The starting design was a helical minibinder of 94 residues, modelled against a tautomerase enzyme from Hyphomicrobiales. It sat on the enzyme mainly through its fourth and fifth helices and its C-terminal tail.

Target sequence: MPVTRIVTGDWARGREIEVIEAVQSAMLAALKIPDWDRDVTVDTYSDTQRIVPTGRSQRFTRVEITMFAGRSIETKRSLYKTLVQNLAALGVPELEIKIVLNEQPLENWGVRGGLPASEIELSFKVDIYSDNRAGAFTIRKRPYRHNRRTADFA

Starting binder sequence: PPSPEEEAEEAAFAAAVARALGPGSPAGQLFRMTDEEYLEFLEALEKEAKSPAELNYVRKIRRIFEEILRRAGTAGEKQDAKIMILNGIIFRPQ

On the binder's fourth helix, Tyr57 lay against target Ile33, Pro34 and Trp36 and hydrogen-bonded to the backbone of target Lys32. On the fifth, Asp80 formed a salt bridge with target Arg71, while binder Ile83, Leu86 and Ile90 gathered around target Phe68. All structures and binding changes described here were computational predictions rather than experimental observations. Each design was made from, and compared with, the best one so far, termed the reference.

The first design, carrying Glu48Gln and Ala53Lys, was predicted to bind about as tightly as the starting sequence. In the third helix, Glu48 had rested against target Lys125, whereas the neutral glutamine hydrogen-bonded to target Ser123. In the fourth, lysine met target Trp36 as alanine had. The binder shifted without evident net benefit, and the reference was unchanged.

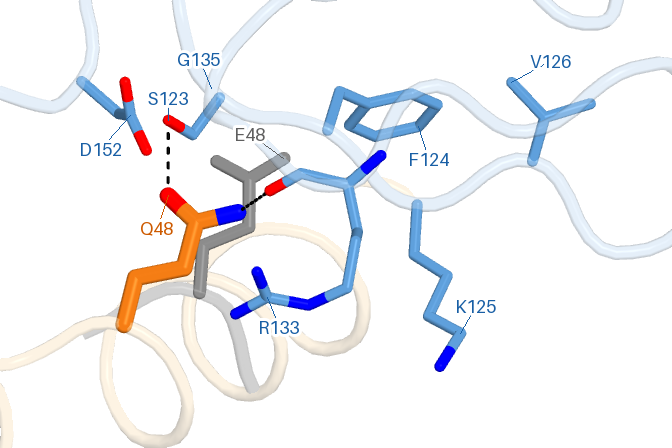
Glu48Gln, with the old side chain in gray, the new one in orange, and target residues including Ser123 and Lys125 in blue. Throughout, dashed lines are the polar contacts of just the one model drawn; the text follows the consensus of the predictions, so the two can differ.

Arg32Leu with Met84Gln was computed to be unfavorable. Binder Arg32, in the second helix, had only grazed target Gly135 and Phe137, and leucine found no lasting partner. Glutamine at position 84, in the fifth helix, kept methionine's contact with target Lys32. A polar amide may have suited the aliphatic part of that lysine less well, although its effect could not be separated from the other substitution or the altered pose.

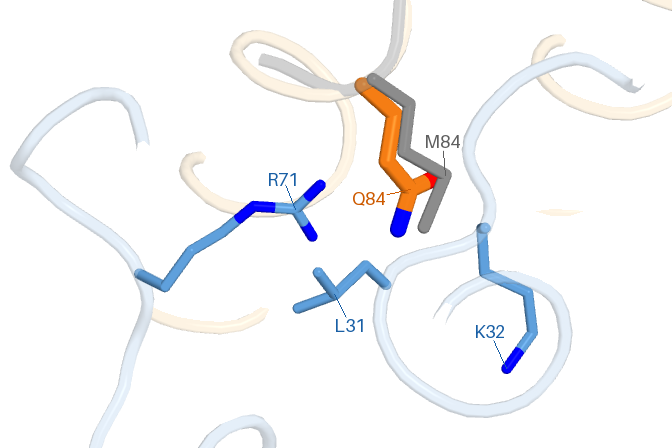
Met84Gln beside target Leu31, Lys32 and Arg71.

A design combining Glu48Ile and Ile83Lys was predicted to bind more weakly. Position 48 exchanged target Lys125 for Phe124, a reasonable partner for isoleucine. In the fifth helix, Ile83 had spanned target Phe68, Gly70 and Arg71, and lysine no longer reached the aromatic ring. It also brought a positive charge next to the arginine, a plausible source of the penalty.

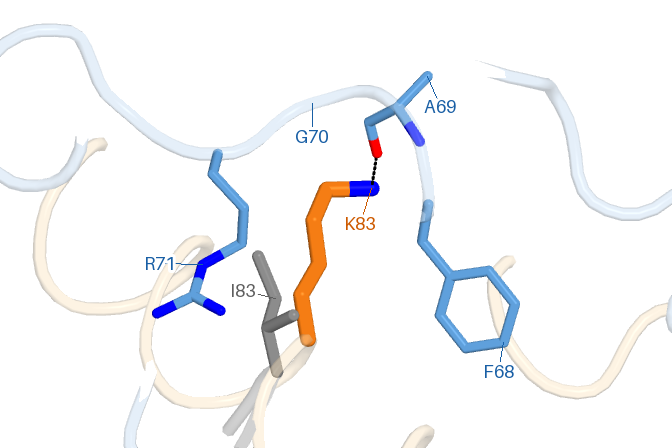
Ile83Lys along the target segment from Phe68 to Arg71.

Together, Leu21Met and Met84His were predicted to diminish binding. Position 21, in the first helix, made only marginal contact with either side chain. Histidine at position 84 stayed against target Lys32 and added hydrogen bonds to target Arg71 and the backbone of target Leu31, while the second helix gained packing as the binder moved. These gains did not explain the result, and the starting design remained the reference.

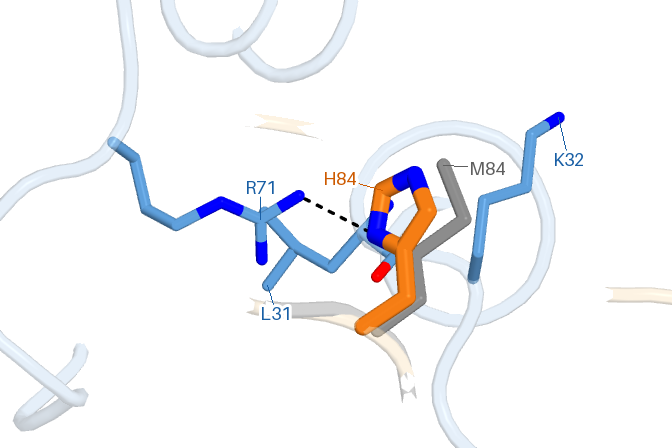
Met84His with target Leu31, Lys32 and Arg71.

The design bearing Gly76Gln and Arg92Gln was predicted to bind more tightly. In the fifth helix, Gln76 supplied a side chain to rest on target Ser72, which glycine had scarcely reached. In the tail, Arg92 had merely brushed target Trp36, whereas glutamine lay against target Phe124 and hydrogen-bonded to its backbone. The pose also changed, bringing binder Leu21 onto target Ala69. Either substitution could have helped by replacing a glancing contact with a firmer one, and both passed into the new reference.

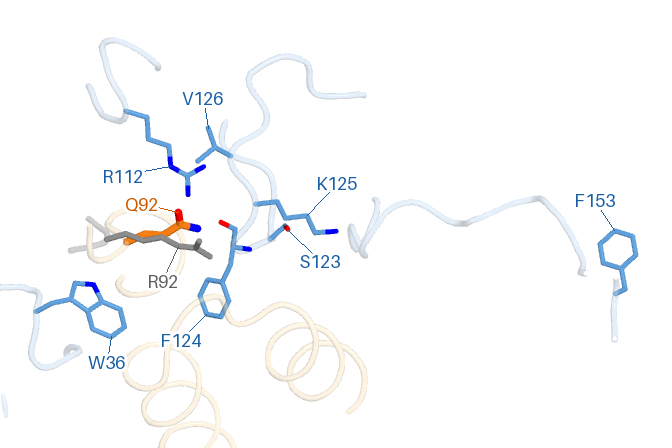
Arg92Gln among target residues including Trp36, Arg112 and Phe124.

Ile83Glu paired with Asn87Ala was computed to be strongly unfavorable. Glutamate touched only target Gly70, giving up Phe68 and Arg71 and forming no salt bridge despite the nearby positive charge. One helical turn along, Asn87 had hydrogen-bonded to the backbone of target Met1 and contacted target Pro34 and Phe68; alanine, short and unable to make that bond, kept only the proline. Binder Leu21 also came away from target Ala69 and Leu106 as the pose moved. Weakening neighboring anchors at once probably accounted for the size of the loss.

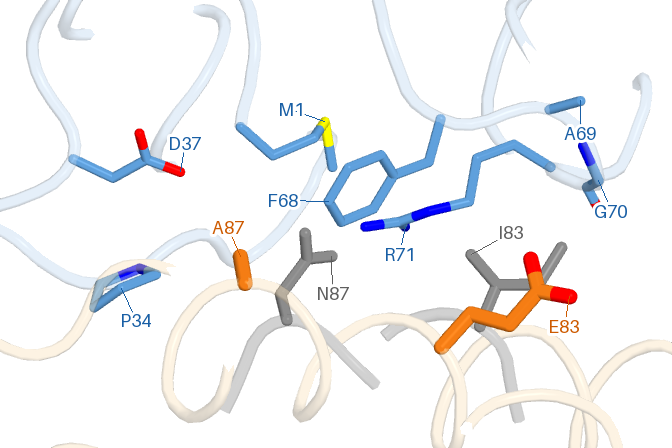
Asn87Ala and Ile83Glu with target Met1, Pro34, Phe68, Gly70 and Arg71.

With Gly24Ser and Ile83Thr, the binder was predicted to bind more weakly. Loop position 24 had no persistent target contact before or after. Threonine, smaller and more polar than isoleucine, retained target Arg71 but lost Phe68 and Gly70. New packing elsewhere, including binder Phe41 and Ala44 against target Phe124, apparently did not compensate. Reduced coverage at position 83 was the likelier cause, though replacing a flexible loop glycine may also have mattered. Neither substitution was kept.

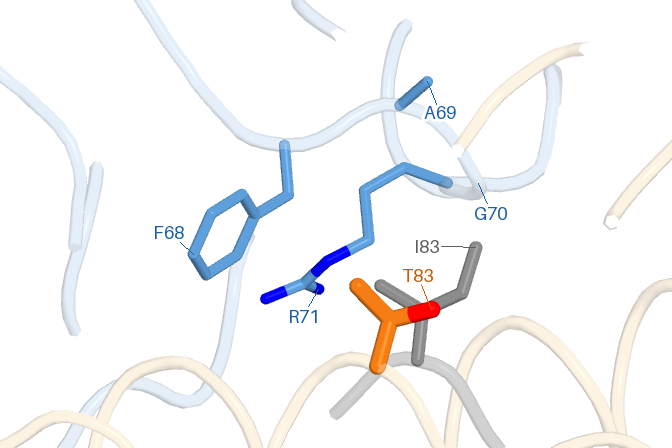
Ile83Thr beside target Phe68, Gly70 and Arg71.

Ala27Leu and Gln92Pro were jointly predicted to boost binding. In the second helix, Ala27 had hardly reached the target, but the larger leucine settled against target Leu106 and Ile120, matching aliphatic surface with aliphatic surface. Proline gave up the glutamine's interactions with target Phe124 and lay instead against target Phe153, a pairing of proline with an aromatic residue that is common in proteins. In the adjusted pose, binder Ala20 took over from Leu21 a backbone hydrogen bond to target Leu106, and binder Ser25 bonded to the backbone of target Ser118. Better nonpolar packing at either site could explain the gain, and this design became the reference.

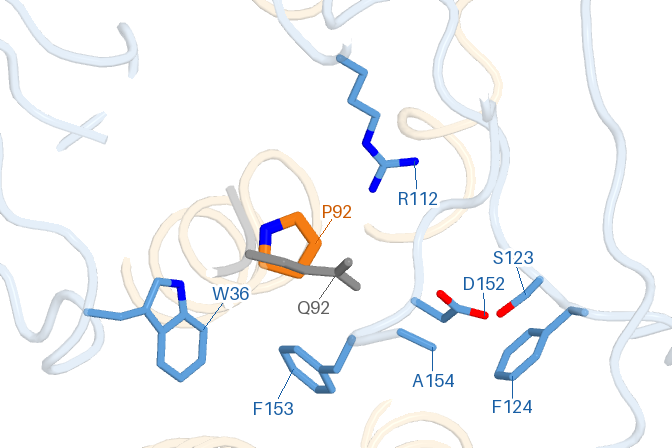
Gln92Pro with target residues including Trp36, Phe124 and Phe153.

The combination of Pro26Gln and Tyr57Arg was predicted to diminish binding greatly. Pro26, at the start of the second helix, had lain along target Glu119, Ile120 and Glu121; glutamine instead hydrogen-bonded to the backbone of target Leu122 and Phe124. The binder shifted, and the hydrogen bonds recently gained by its Ala20 and Ser25 disappeared. Arg57 kept all of tyrosine's partners, but a flexible, charged side chain may have fitted that largely nonpolar patch less well. Loss of proline's rigidity was another possible cause.

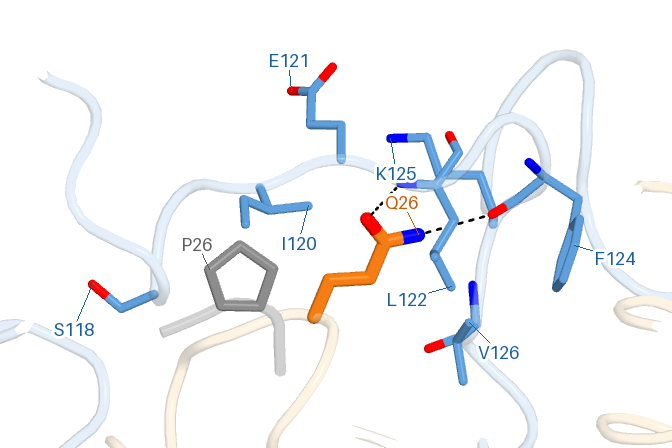
Pro26Gln near target Ile120, Glu121, Leu122 and Phe124.

Lys50Val with Glu54Ile was computed to be roughly neutral. Loop position 50 contacted target Ala154 with either side chain. In the fourth helix, isoleucine preserved glutamate's contact with target Phe153 but not with Trp36. Exchanging these charged residues for hydrophobic ones offered no apparent advantage, so the reference stood.

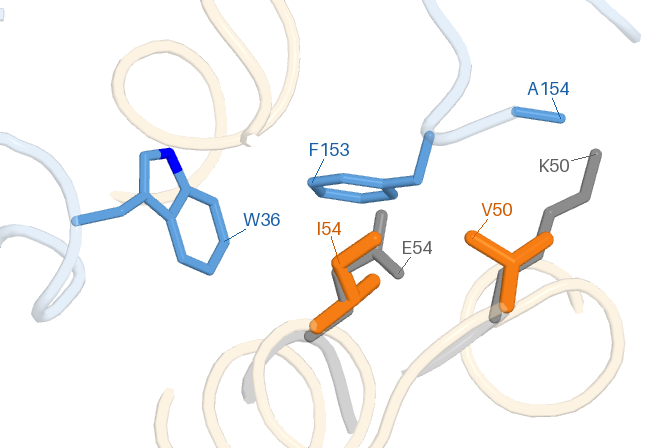
Glu54Ile and Lys50Val with target Trp36, Phe153 and Ala154.

A design with Tyr57Leu and Ile64Ala, both in the fourth helix, was predicted to bind much more weakly. Leucine still met target Pro34 and Trp36 and also reached Phe153, but it lost target Ile33 and, having no hydroxyl, the hydrogen bond to the backbone of target Lys32. Alanine lacked the length with which Ile64 had contacted that same lysine. The substitutions thus appeared to loosen the hold on one target loop from different points, although their shares were unresolved.

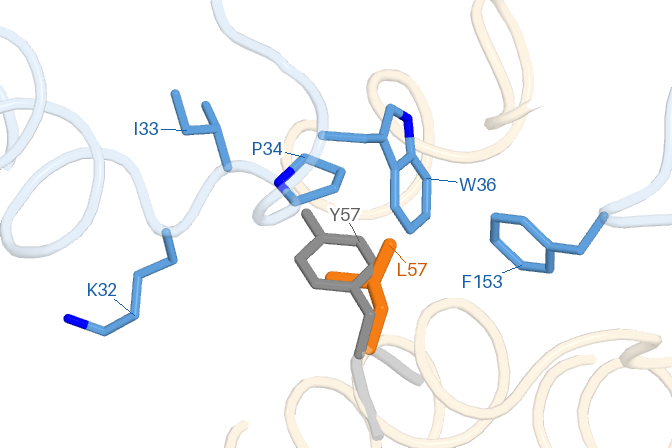
Tyr57Leu beside target Lys32, Ile33, Pro34, Trp36 and Phe153.

Introducing Leu30Met and Pro93Ile was computed to be highly unfavorable. In the reference, Leu30 of the second helix had rested on target Leu122, and Pro93 of the tail on target Trp36. The variant could not be placed reliably on the target, so no new contacts were available to explain the result. Removing the proline may have freed the tail, but this remained conjecture.

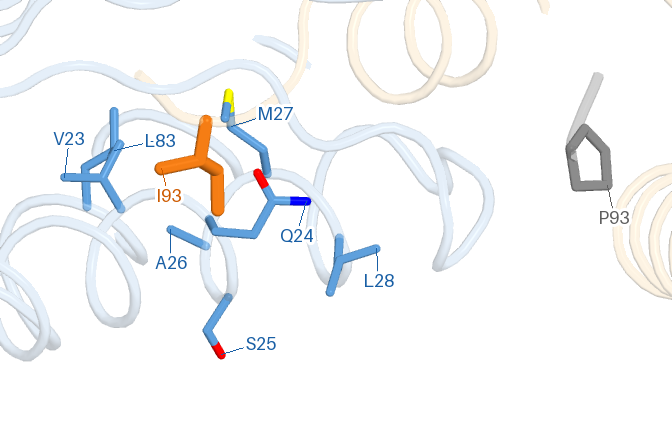
Pro93Ile, with the variant superposed on the reference pose and target Val23 to Leu28 and Leu83 shown.

Ala53Val and Pro92Glu were predicted to diminish binding. Valine maintained alanine's contact with target Trp36. Glutamate formed a salt bridge with target Arg112 in place of proline's packing against Phe153, and binder Leu45, Lys50 and Ile89 lost their respective contacts with target Phe153, Ala154 and Ala151. The ion pair seemingly did not repay this wider release of the target's C-terminal segment, and the design was set aside.

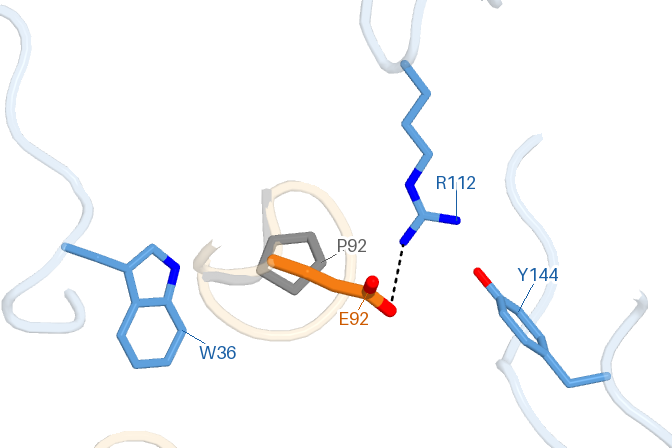
Pro92Glu with target Trp36, Arg112 and Tyr144, the reference binder being superposed on the new pose.

Glu40Met with Ile90Thr left predicted binding essentially unchanged. Ile90 had occupied a hydrophobic cluster formed by target Met1, Phe68, Leu106, Val111, Ala117 and Ile120. Threonine retained only Phe68 and Ile120 of these, and the backbone hydrogen bond to target Arg112 was lost. In the third helix, however, methionine reached target Phe137 and Ile139, where glutamate had made no stable contact. A gain at one site may have masked a loss at the other, so the result did not show Ile90 to be dispensable. The reference was retained.

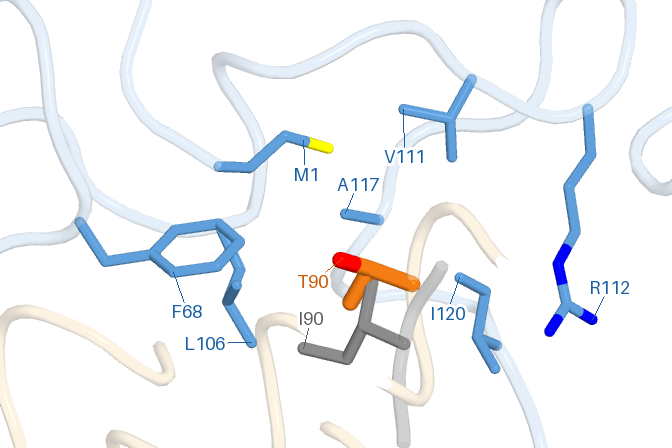
Ile90Thr among target Met1, Phe68, Leu106, Val111, Arg112, Ala117 and Ile120.

Gly28Ala with Ile83Gln was computed to be favorable. Neither residue at position 28 engaged the target steadily, though alanine may have stabilized the second helix. In this reference, Ile83 contacted only target Arg71; glutamine lay against both Gly70 and Arg71 of the target and hydrogen-bonded to the arginine's backbone. Being uncharged, unlike lysine and glutamate, and longer than threonine, it plausibly combined reach with suitable polarity, although those residues had been tried in other backgrounds and with other partners. Both substitutions were adopted.

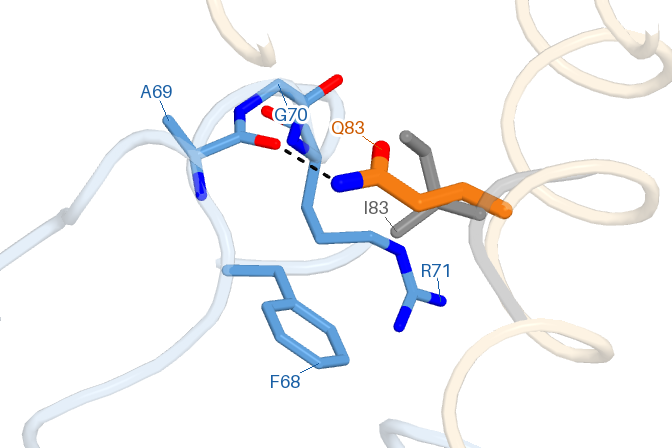
Ile83Gln along target Phe68, Ala69, Gly70 and Arg71.

This design was the best overall. It carried Ala27Leu, Gly28Ala, Gly76Gln, Ile83Gln and Arg92Pro, had a confidently modelled interface, and was predicted to bind far more tightly than the starting design.

Final binder sequence: PPSPEEEAEEAAFAAAVARALGPGSPLAQLFRMTDEEYLEFLEALEKEAKSPAELNYVRKIRRIFEEILRRAGTAQEKQDAKQMILNGIIFPPQ

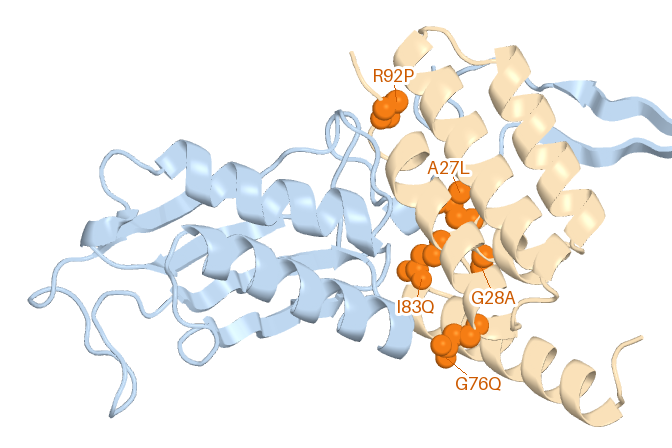
The final complex, with the target in pale blue, the binder in pale orange, and side chains differing from the start as orange spheres.

Because substitutions came in pairs, preferences at single positions remained inferences. The predictions favored a binder that held the target's Lys32 to Trp36 loop with an aromatic hydrogen-bond donor at position 57, hydrophobic side chains at 64 and 84, and proline at 93. Along the binder's fifth helix they favored neutral amides able to reach the target's backbone at 83 and 87, together with glutamine at 76. That helix also retained Asp80, never varied, opposite target Arg71, and isoleucine at 90 in the cluster around target Phe68. At the flanks, the favored binder residues were nonpolar: Pro26, Leu27 and Leu30 over the target surface of Leu106, Ile120 and Leu122, and Pro92 against target Phe153. The predictions disfavored designs with a charged or short side chain at 83, a polar one at 84, alanine at 64 or 87, glutamate at 92, or replacements of binder Tyr57, Pro26 or Pro93. An added hydrogen bond or salt bridge did not by itself ensure tighter predicted binding, particularly when surrounding packing was lost.